# Fitting a Minibinder to a Mixed Polar and Nonpolar Surface

A surface that mixes nonpolar patches with charged side chains asks two things of a binder: cover the hydrocarbon, and give polar groups partners in place of the water they lose. This site, on an oxidoreductase molybdopterin-binding domain-containing protein from Xanthomonadaceae, sets prolines, alanines and a tryptophan among arginines and acidic residues.

Target sequence: MRMSWLFCGLLVAAGAVHAKEAPPANLLDPARIATLPRQQARMDVHGHPLQCEGVSLAALLRASGAMPATPLRGADLAKMVRIKARDGYQVAFSLGELDDTLGAREVLLSDRCDGQPLPAEDGPWRLLVPADHRAARAARQVERIEVGP

Starting minibinder, 94 residues: GEPENNYVTINGKKFTTVEYYAIAYAAYYKKHDPEVYKEIIKAFKKYEKGKLDAEDLLMFKQDKDNYKRASLSSIKSDEEYLKAAKEFRKALKE

In silico complex, binder last:
Amino acid sequence: MRMSWLFCGLLVAAGAVHAKEAPPANLLDPARIATLPRQQARMDVHGHPLQCEGVSLAALLRASGAMPATPLRGADLAKMVRIKARDGYQVAFSLGELDDTLGAREVLLSDRCDGQPLPAEDGPWRLLVPADHRAARAARQVERIEVGP
Amino acid sequence: GEPENNYVTINGKKFTTVEYYAIAYAAYYKKHDPEVYKEIIKAFKKYEKGKLDAEDLLMFKQDKDNYKRASLSSIKSDEEYLKAAKEFRKALKE
Repeated sequence: MRMSWLFCGLLVAAGAVHAKEAPPANLLDPARIATLPRQQARMDVHGHPLQCEGVSLAALLRASGAMPATPLRGADLAKMVRIKARDGYQVAFSLGELDDTLGAREVLLSDRCDGQPLPAEDGPWRLLVPADHRAARAARQVERIEVGP
Repeated sequence: GEPENNYVTINGKKFTTVEYYAIAYAAYYKKHDPEVYKEIIKAFKKYEKGKLDAEDLLMFKQDKDNYKRASLSSIKSDEEYLKAAKEFRKALKE
């Protein structure tokens, strides 16, 4: 019957089942960042101390509506923030790791270190994660900040 | 408390973080697109009068993908920043 030829067309449609949805919003927003309290953090990066200033990543996520201002509950406990650098390097933090009532891990989104604007190889944005034992999550040249499951 | 923590301090002078980013944007576009530079100056005047918010001032939608290059990396030192800030303030008076 004619229905058997429609099966060949469905093989092409099977590839479309994996089509991506719209990407998450980029939360790296200078206008939002400019409204947040600035703070300082220190971190040893490969034996070299950095003193940087910037804003709390958690504060940015809350101000953007991507993380609740109240203690994390329910499905939000399974969410994470992904940091994407210019060269494709990526790191992540769970929202629970950042929540003040849970992990309370300090993560600074920085635009100045050692009393100067960041050099081009680090900036315009980098992270500091003072409590991390290695600088692997202190990403340089951050381009995107996204929250998702 | 007041929001003292949203300032950048350079040689004992305080700039709001909005100012700090706006001056970096202006310095970039003065060199690369003088018409956008003029629009930044006009927008900052409205912002100072409470007629424009920081989001509209700092995120130029037509060039959003270039904001990383146009922002803080356009000024490489505090001396260069203070020079750009002086030029920006002069332009605001005109």

All structures and binding effects here are computed, with nothing measured experimentally. Each mutant is made from the running best, initially the starting binder.

## 1. Y21L and A54L

Problem: How does the binder fare with Y21L in helix 1 and A54L in a loop?

Solution: Predicted affinity decreases sharply. Binder Tyr21 lies against target Pro30, Ala34 and Trp125 and hydrogen-bonds to target Asp111, while binder Ala54 only grazes target Ala31. The mutant cannot be placed reliably. Leucine lacks tyrosine's ring and hydroxyl, a plausible cause, although neither substitution is tested alone.

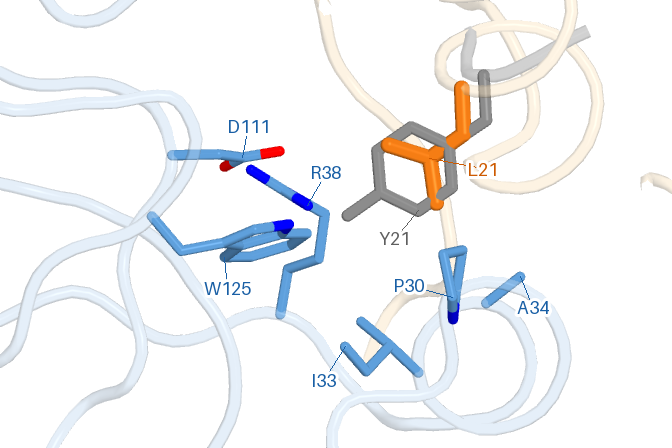
Y21L is shown with the old side chain gray, the new one orange, and target Pro30, Ile33, Ala34, Arg38, Asp111 and Trp125 blue. Only one of the repeated predictions is pictured each time, with dashes for its possible hydrogen bonds; only those that persist from model to model count as bonds in the text.

## 2. I75Y

Problem: What follows when I75Y puts an aromatic ring in a binder loop?

Solution: Predicted binding is much weaker. Binder Ile75 merely brushes target Pro117, yet the tyrosine mutant has no dependable binding arrangement. So faint a contact does not explain so large a loss.

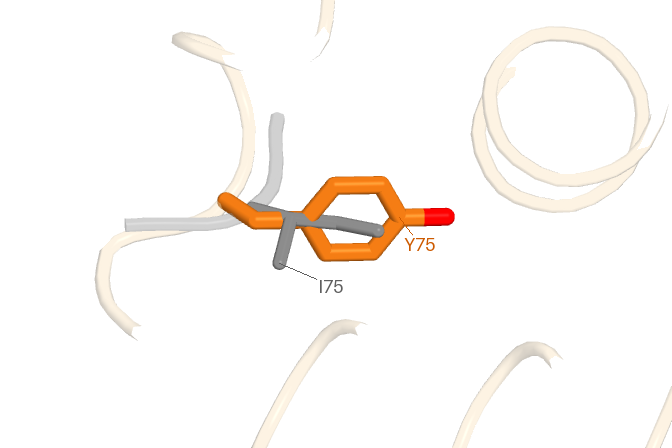
I75Y is shown with no target residue near enough to draw.

## 3. K68P and D78P

Problem: What is the effect of K68P in helix 4 together with D78P in helix 5?

Solution: The mutant comes out far behind in the prediction. Binder Lys68 has no lasting target contact, but binder Asp78 forms a salt bridge with target Arg112. Proline removes that negative charge and can distort either helix, which may be why the mutant's placement is uncertain.

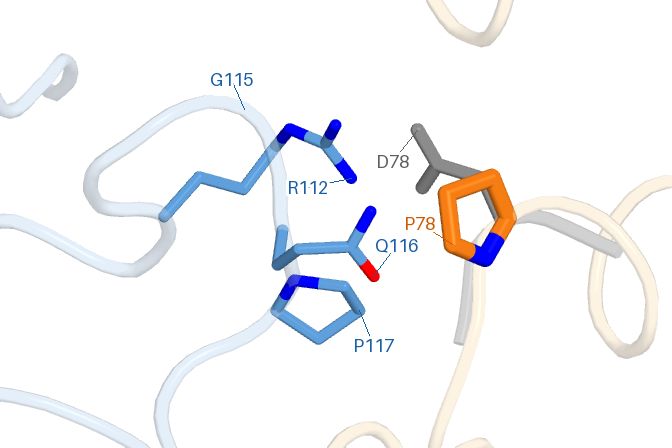
D78P is overlaid on the earlier pose beside target Arg112, Gly115, Gln116 and Pro117.

## 4. V8Y and A54F

Problem: V8Y in strand 1 and A54F in a loop both enlarge side chains. Which way does the prediction move?

Solution: Predicted affinity decreases greatly. Binder Val8 rests against target Arg38 and Arg112, and binder Ala54 skims target Ala31. With both rings added, no convincing complex emerges. Crowding at either position is a possible reason.

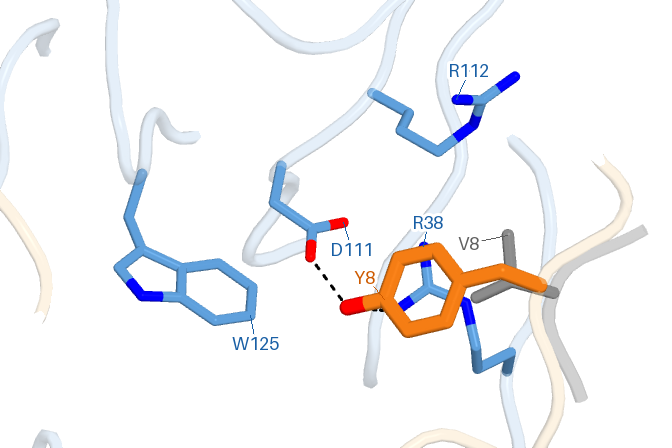
V8Y appears with target Arg38, Asp111, Arg112 and Trp125.

## 5. L72Y and S77W

Problem: How do L72Y in helix 4 and S77W in a nearby loop affect the design?

Solution: Binding is predicted to be far weaker. Binder Leu72 sits against target Pro124 and Trp125, while binder Ser77 lightly meets target Gln116 and Pro117. The mutant has no trustworthy placement. Flexible leucine may fit the target's rings better than tyrosine does, but the added tryptophan could equally be responsible.

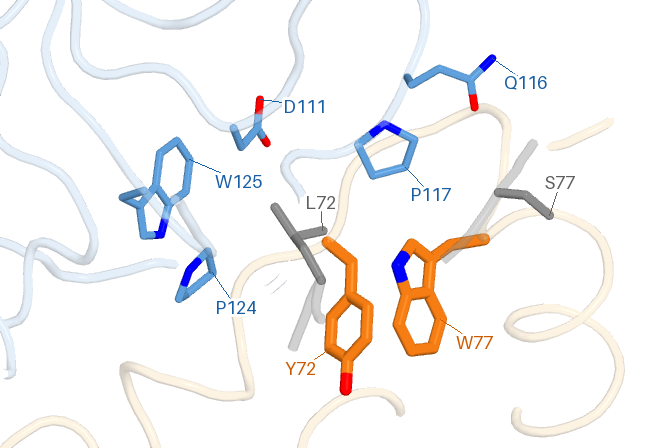
L72Y and S77W appear with target Asp111, Gln116, Pro117, Pro124 and Trp125.

## 6. N5E and D78P

Problem: What happens when N5E, in the N-terminal loop, accompanies D78P?

Solution: This pair falls far behind in the prediction. Binder Asn5 contacts target Pro37 and shares a backbone hydrogen bond with target Arg38. The mutant's position is unresolved, and proline cannot keep the salt bridge to target Arg112. Either substitution could contribute.

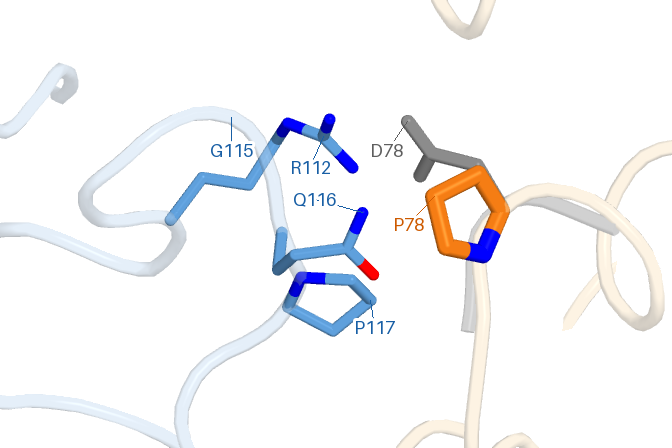
D78P is laid onto the earlier pose near target Arg112, Gly115, Gln116 and Pro117.

## 7. P3D and V8Y

Problem: How does V8Y fare alongside the loop substitution P3D?

Solution: Predicted affinity decreases steeply. Binder Pro3 makes no persistent target contact, and the mutant's contacts cannot be assigned. Both mutants containing V8Y fare poorly, suggesting that compact valine suits the space beside target Arg38 and Arg112, though neither isolates it.

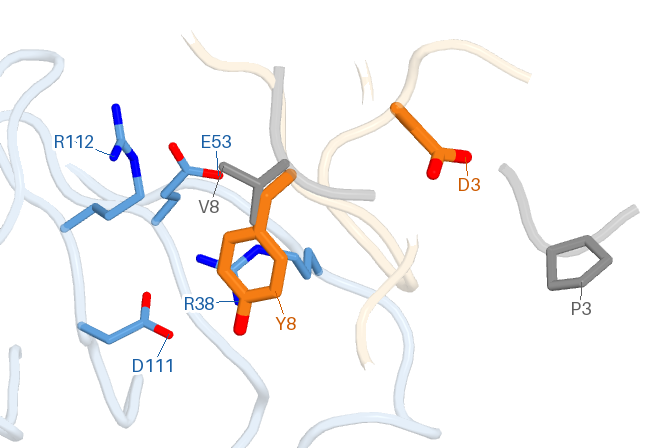
V8Y and P3D are overlaid on the earlier pose with target Arg38, Glu53, Asp111 and Arg112.

## 8. L72S and I75T

Problem: L72S and I75T put small polar residues in helix 4 and the following loop. What results?

Solution: Predicted binding is much weaker, with no reliable docking arrangement. Serine offers little hydrocarbon to cover target Pro124 and Trp125, which may explain the loss. Threonine also alters the position bordering target Pro117, so the effects cannot be separated.

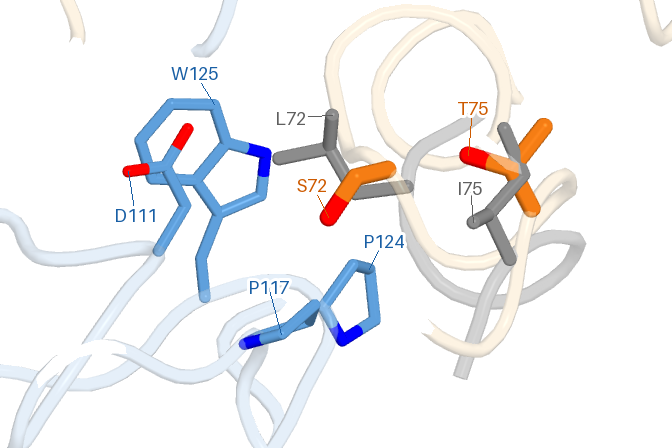
L72S and I75T are drawn with target Asp111, Pro117, Pro124 and Trp125.

## 9. N5E

Problem: What does the loop substitution N5E do alone?

Solution: It greatly decreases predicted affinity and leaves the binder's placement uncertain. Glutamate could in principle keep the backbone hydrogen bond to target Arg38, so the contacts offer no clear explanation. A nearby arginine does not guarantee that an added negative charge helps.

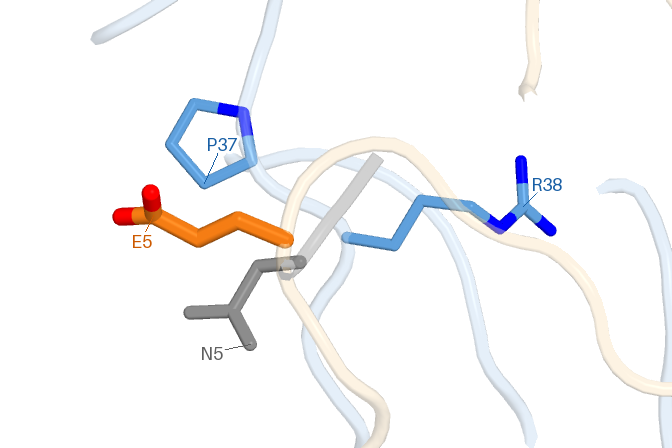
N5E is shown beside target Pro37 and Arg38.

## 10. T17G and Y25E

Problem: How does the design respond to T17G and Y25E, both in helix 1?

Solution: Predicted affinity increases, and this mutant becomes the running best. Binder Thr17 rests on target Ala34, which glycine only grazes. Binder Tyr25 brushes target Pro30, whereas glutamate has no regular partner. Reduced contact does not itself explain the gain; less bulk may let the helix settle more comfortably.

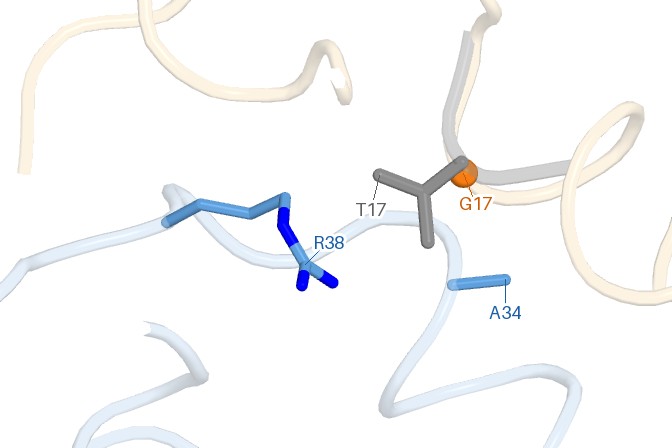
T17G is shown beside target Ala34 and Arg38.

## 11. L72Q

Problem: With T17G and Y25E carried forward, what does L72Q do in helix 4?

Solution: Predicted binding is weaker. Leucine's contacts with target Pro124 and Trp125 disappear, and glutamine makes no lasting replacement. This single substitution suggests that the patch prefers an aliphatic partner, consistent with the earlier serine and tyrosine mutants.

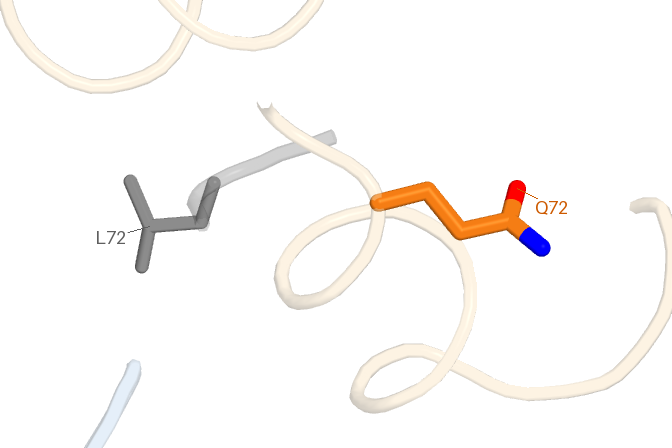
L72Q is shown with the old binder laid onto the new pose and no target residue within drawing range.

## 12. L58P

Problem: What is the outcome of L58P in helix 3?

Solution: The mutant comes out ahead in the prediction and becomes the running best. Binder Leu58 contacts target Ala31, while proline has no stable target contact. Elsewhere, binder Ser73 gains contact with target Ala120. Proline restricts the backbone, so the benefit may come indirectly from a change in shape.

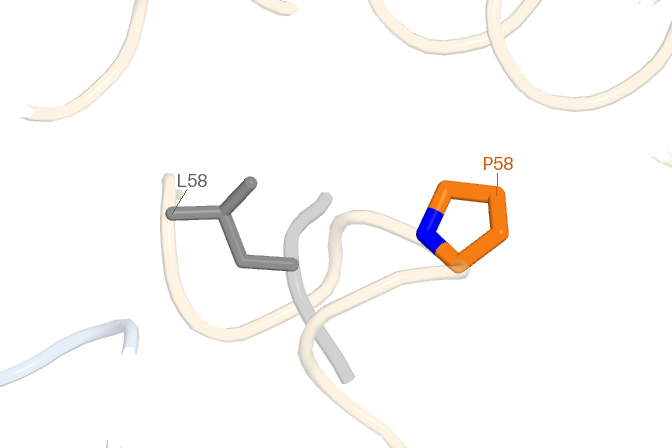
L58P is shown with the old binder overlaid on the new pose and no target residue close enough to draw.

## 13. N5E and I75Y

Problem: How do the loop substitutions N5E and I75Y fare on this running best?

Solution: Predicted affinity decreases. Binder Glu5 keeps the backbone hydrogen bond to target Arg38 and adds contact with target Pro37, while binder Tyr75 skims target Pro117 as isoleucine does. These contacts do not explain the decline, but its direction matches each substitution's earlier result.

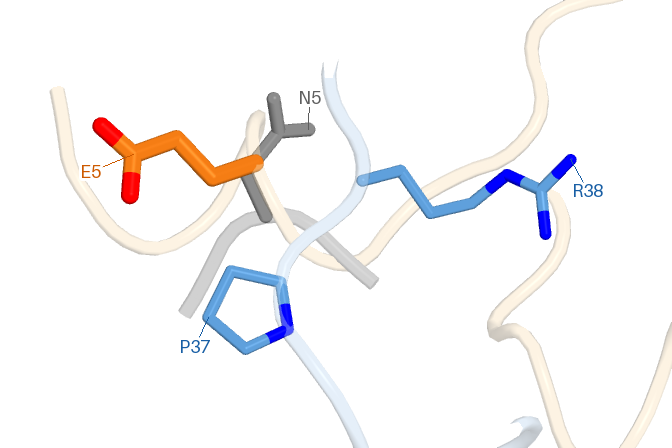
N5E appears with target Pro37 and Arg38.

## 14. D78P

Problem: What does D78P in helix 5 do by itself?

Solution: Predicted binding is far weaker. Binder Asp78 provides a salt bridge to target Arg112 and a backbone hydrogen bond to target Gln116, whereas proline only brushes target Gly115. The binder shifts, and its Tyr21 loses contact with target Pro30 and Ile33. The aspartate thus appears to help position the wider interface, through charge, backbone geometry or both.

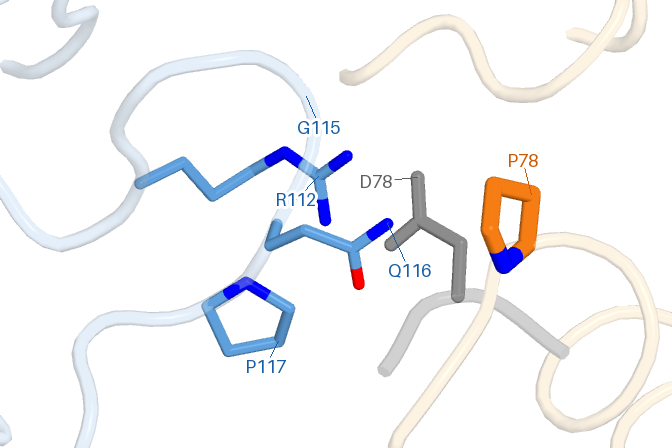
D78P is drawn with target Arg112, Gly115, Gln116 and Pro117.

## 15. N6L and E25Y

Problem: N6L changes the N-terminal loop, and E25Y returns tyrosine to helix 1. What follows?

Solution: Predicted binding is stronger, making this the running best. Binder Asn6 only skirts target Ala34, Thr35, Leu36 and Arg38, whereas leucine settles against target Pro37, a good nonpolar match. Binder Tyr25 regains its faint contact with target Pro30.

Elsewhere, binder Asn5 meets target Pro37, and binder Arg69 lies against target Leu28 and hydrogen-bonds to its backbone. The leucine is a plausible contributor, but neither substitution can take sole credit.

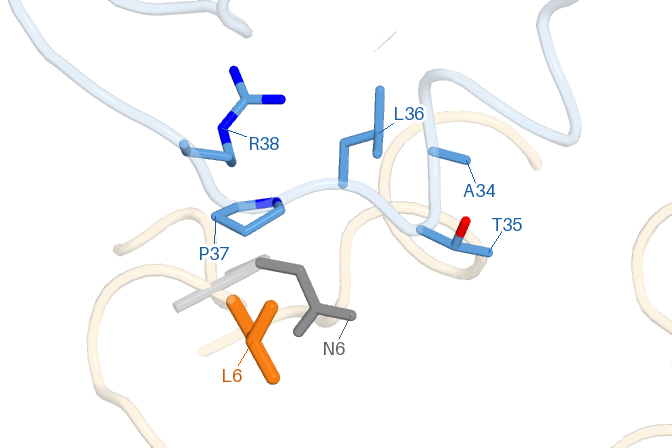
N6L appears with target Ala34, Thr35, Leu36, Pro37 and Arg38.

## 16. Y20V and Y21W

Problem: How do the adjacent helix 1 substitutions Y20V and Y21W fare?

Solution: Predicted affinity decreases sharply, and the complex becomes poorly defined. Binder Tyr20 both leans on and hydrogen-bonds to target Arg112. Binder Tyr21 nestles among target Pro30, Ile33, Ala34, Asp111 and Trp125, hydrogen-bonding to the last two. Both hydroxyls are lost, and valine may be too short or tryptophan too bulky.

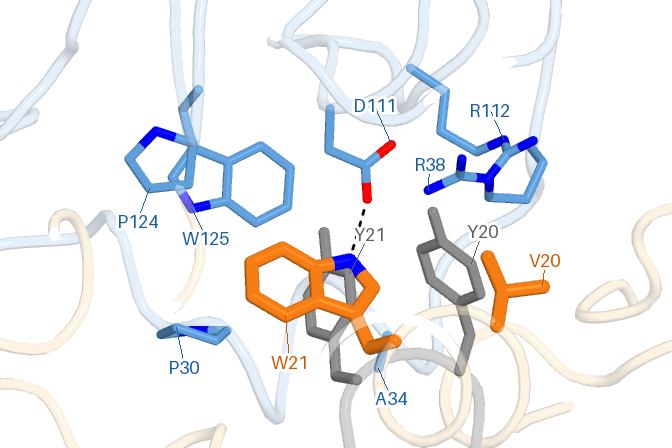
Y21W and Y20V appear with target Pro30, Ala34, Arg38, Asp111, Arg112, Pro124 and Trp125.

## 17. F60Y and S77L

Problem: What results from F60Y in helix 3 with the loop substitution S77L?

Solution: The mutant lands far behind in the prediction, without a dependable placement. Binder Phe60 covers target Pro30 and Ala31, while binder Ser77 grazes target Gln116 and Pro117. A hydroxyl may be costly against that nonpolar patch, or the loop may tolerate bulk poorly, which would also fit the mutant containing S77W.

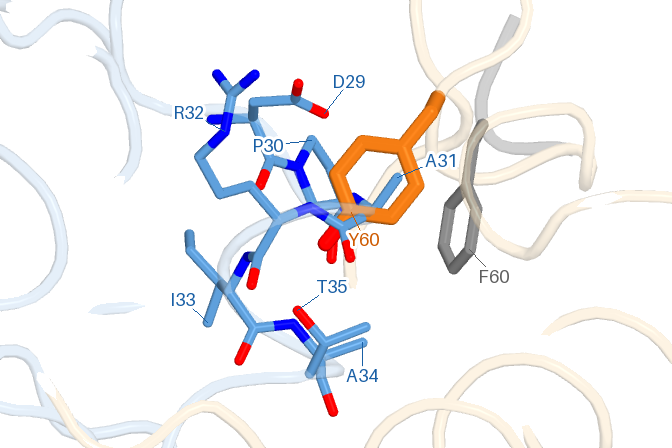
F60Y is overlaid on the earlier pose with target Asp29, Pro30, Ala31, Arg32, Ile33, Ala34 and Thr35.

## What the target wants from a binder

The overall best is mutant 15, whose predicted binding is far stronger than the starting binder's and whose interface is confidently modelled. It carries N6L, T17G and L58P, with binder position 25 back to tyrosine.

Final sequence: GEPENLYVTINGKKFTGVEYYAIAYAAYYKKHDPEVYKEIIKAFKKYEKGKLDAEDLPMFKQDKDNYKRASLSSIKSDEEYLKAAKEFRKALKE

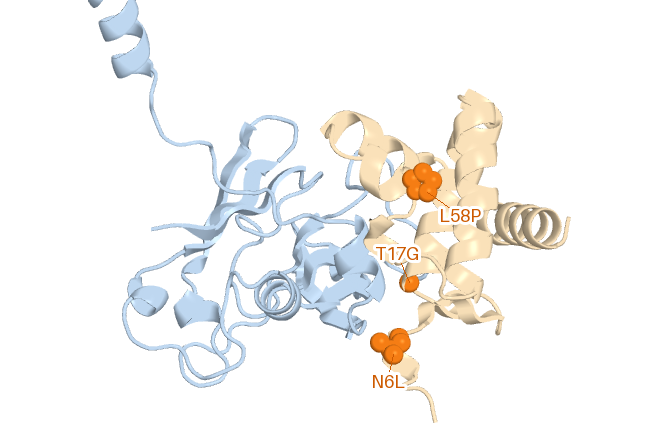
The final complex shows the target in pale blue, the binder in pale orange, and side chains that differ from the start as orange spheres.

The predictions favor a binder that surrounds target Arg112 with a salt bridge from binder Asp78, a hydrogen bond from binder Tyr20, and aliphatic contacts from binder Val8 and Ile10. Beside them, binder Tyr21 supplies a ring for the nonpolar surface and hydrogen bonds to target Asp111 and Trp125.

Around this center, the favored design matches nonpolar side chains to the target's prolines: binder Leu6 to target Pro37, binder Phe60 to target Pro30, and binder Leu72 to target Pro124. Binder Asn5 and Arg69 add hydrogen bonds to the target's backbone. Binder Gly17 and Pro58 make little contact, so any benefit from them is probably indirect.

Within the binder, the predictions disfavor glutamate at 5, glutamine at 72, tyrosine at 75 and proline at 78, each tested alone. Paired substitutions also suggest, less certainly, avoiding added bulk at 8, 54 and 77, and keeping the aromatic residues at 20, 21 and 60 unchanged.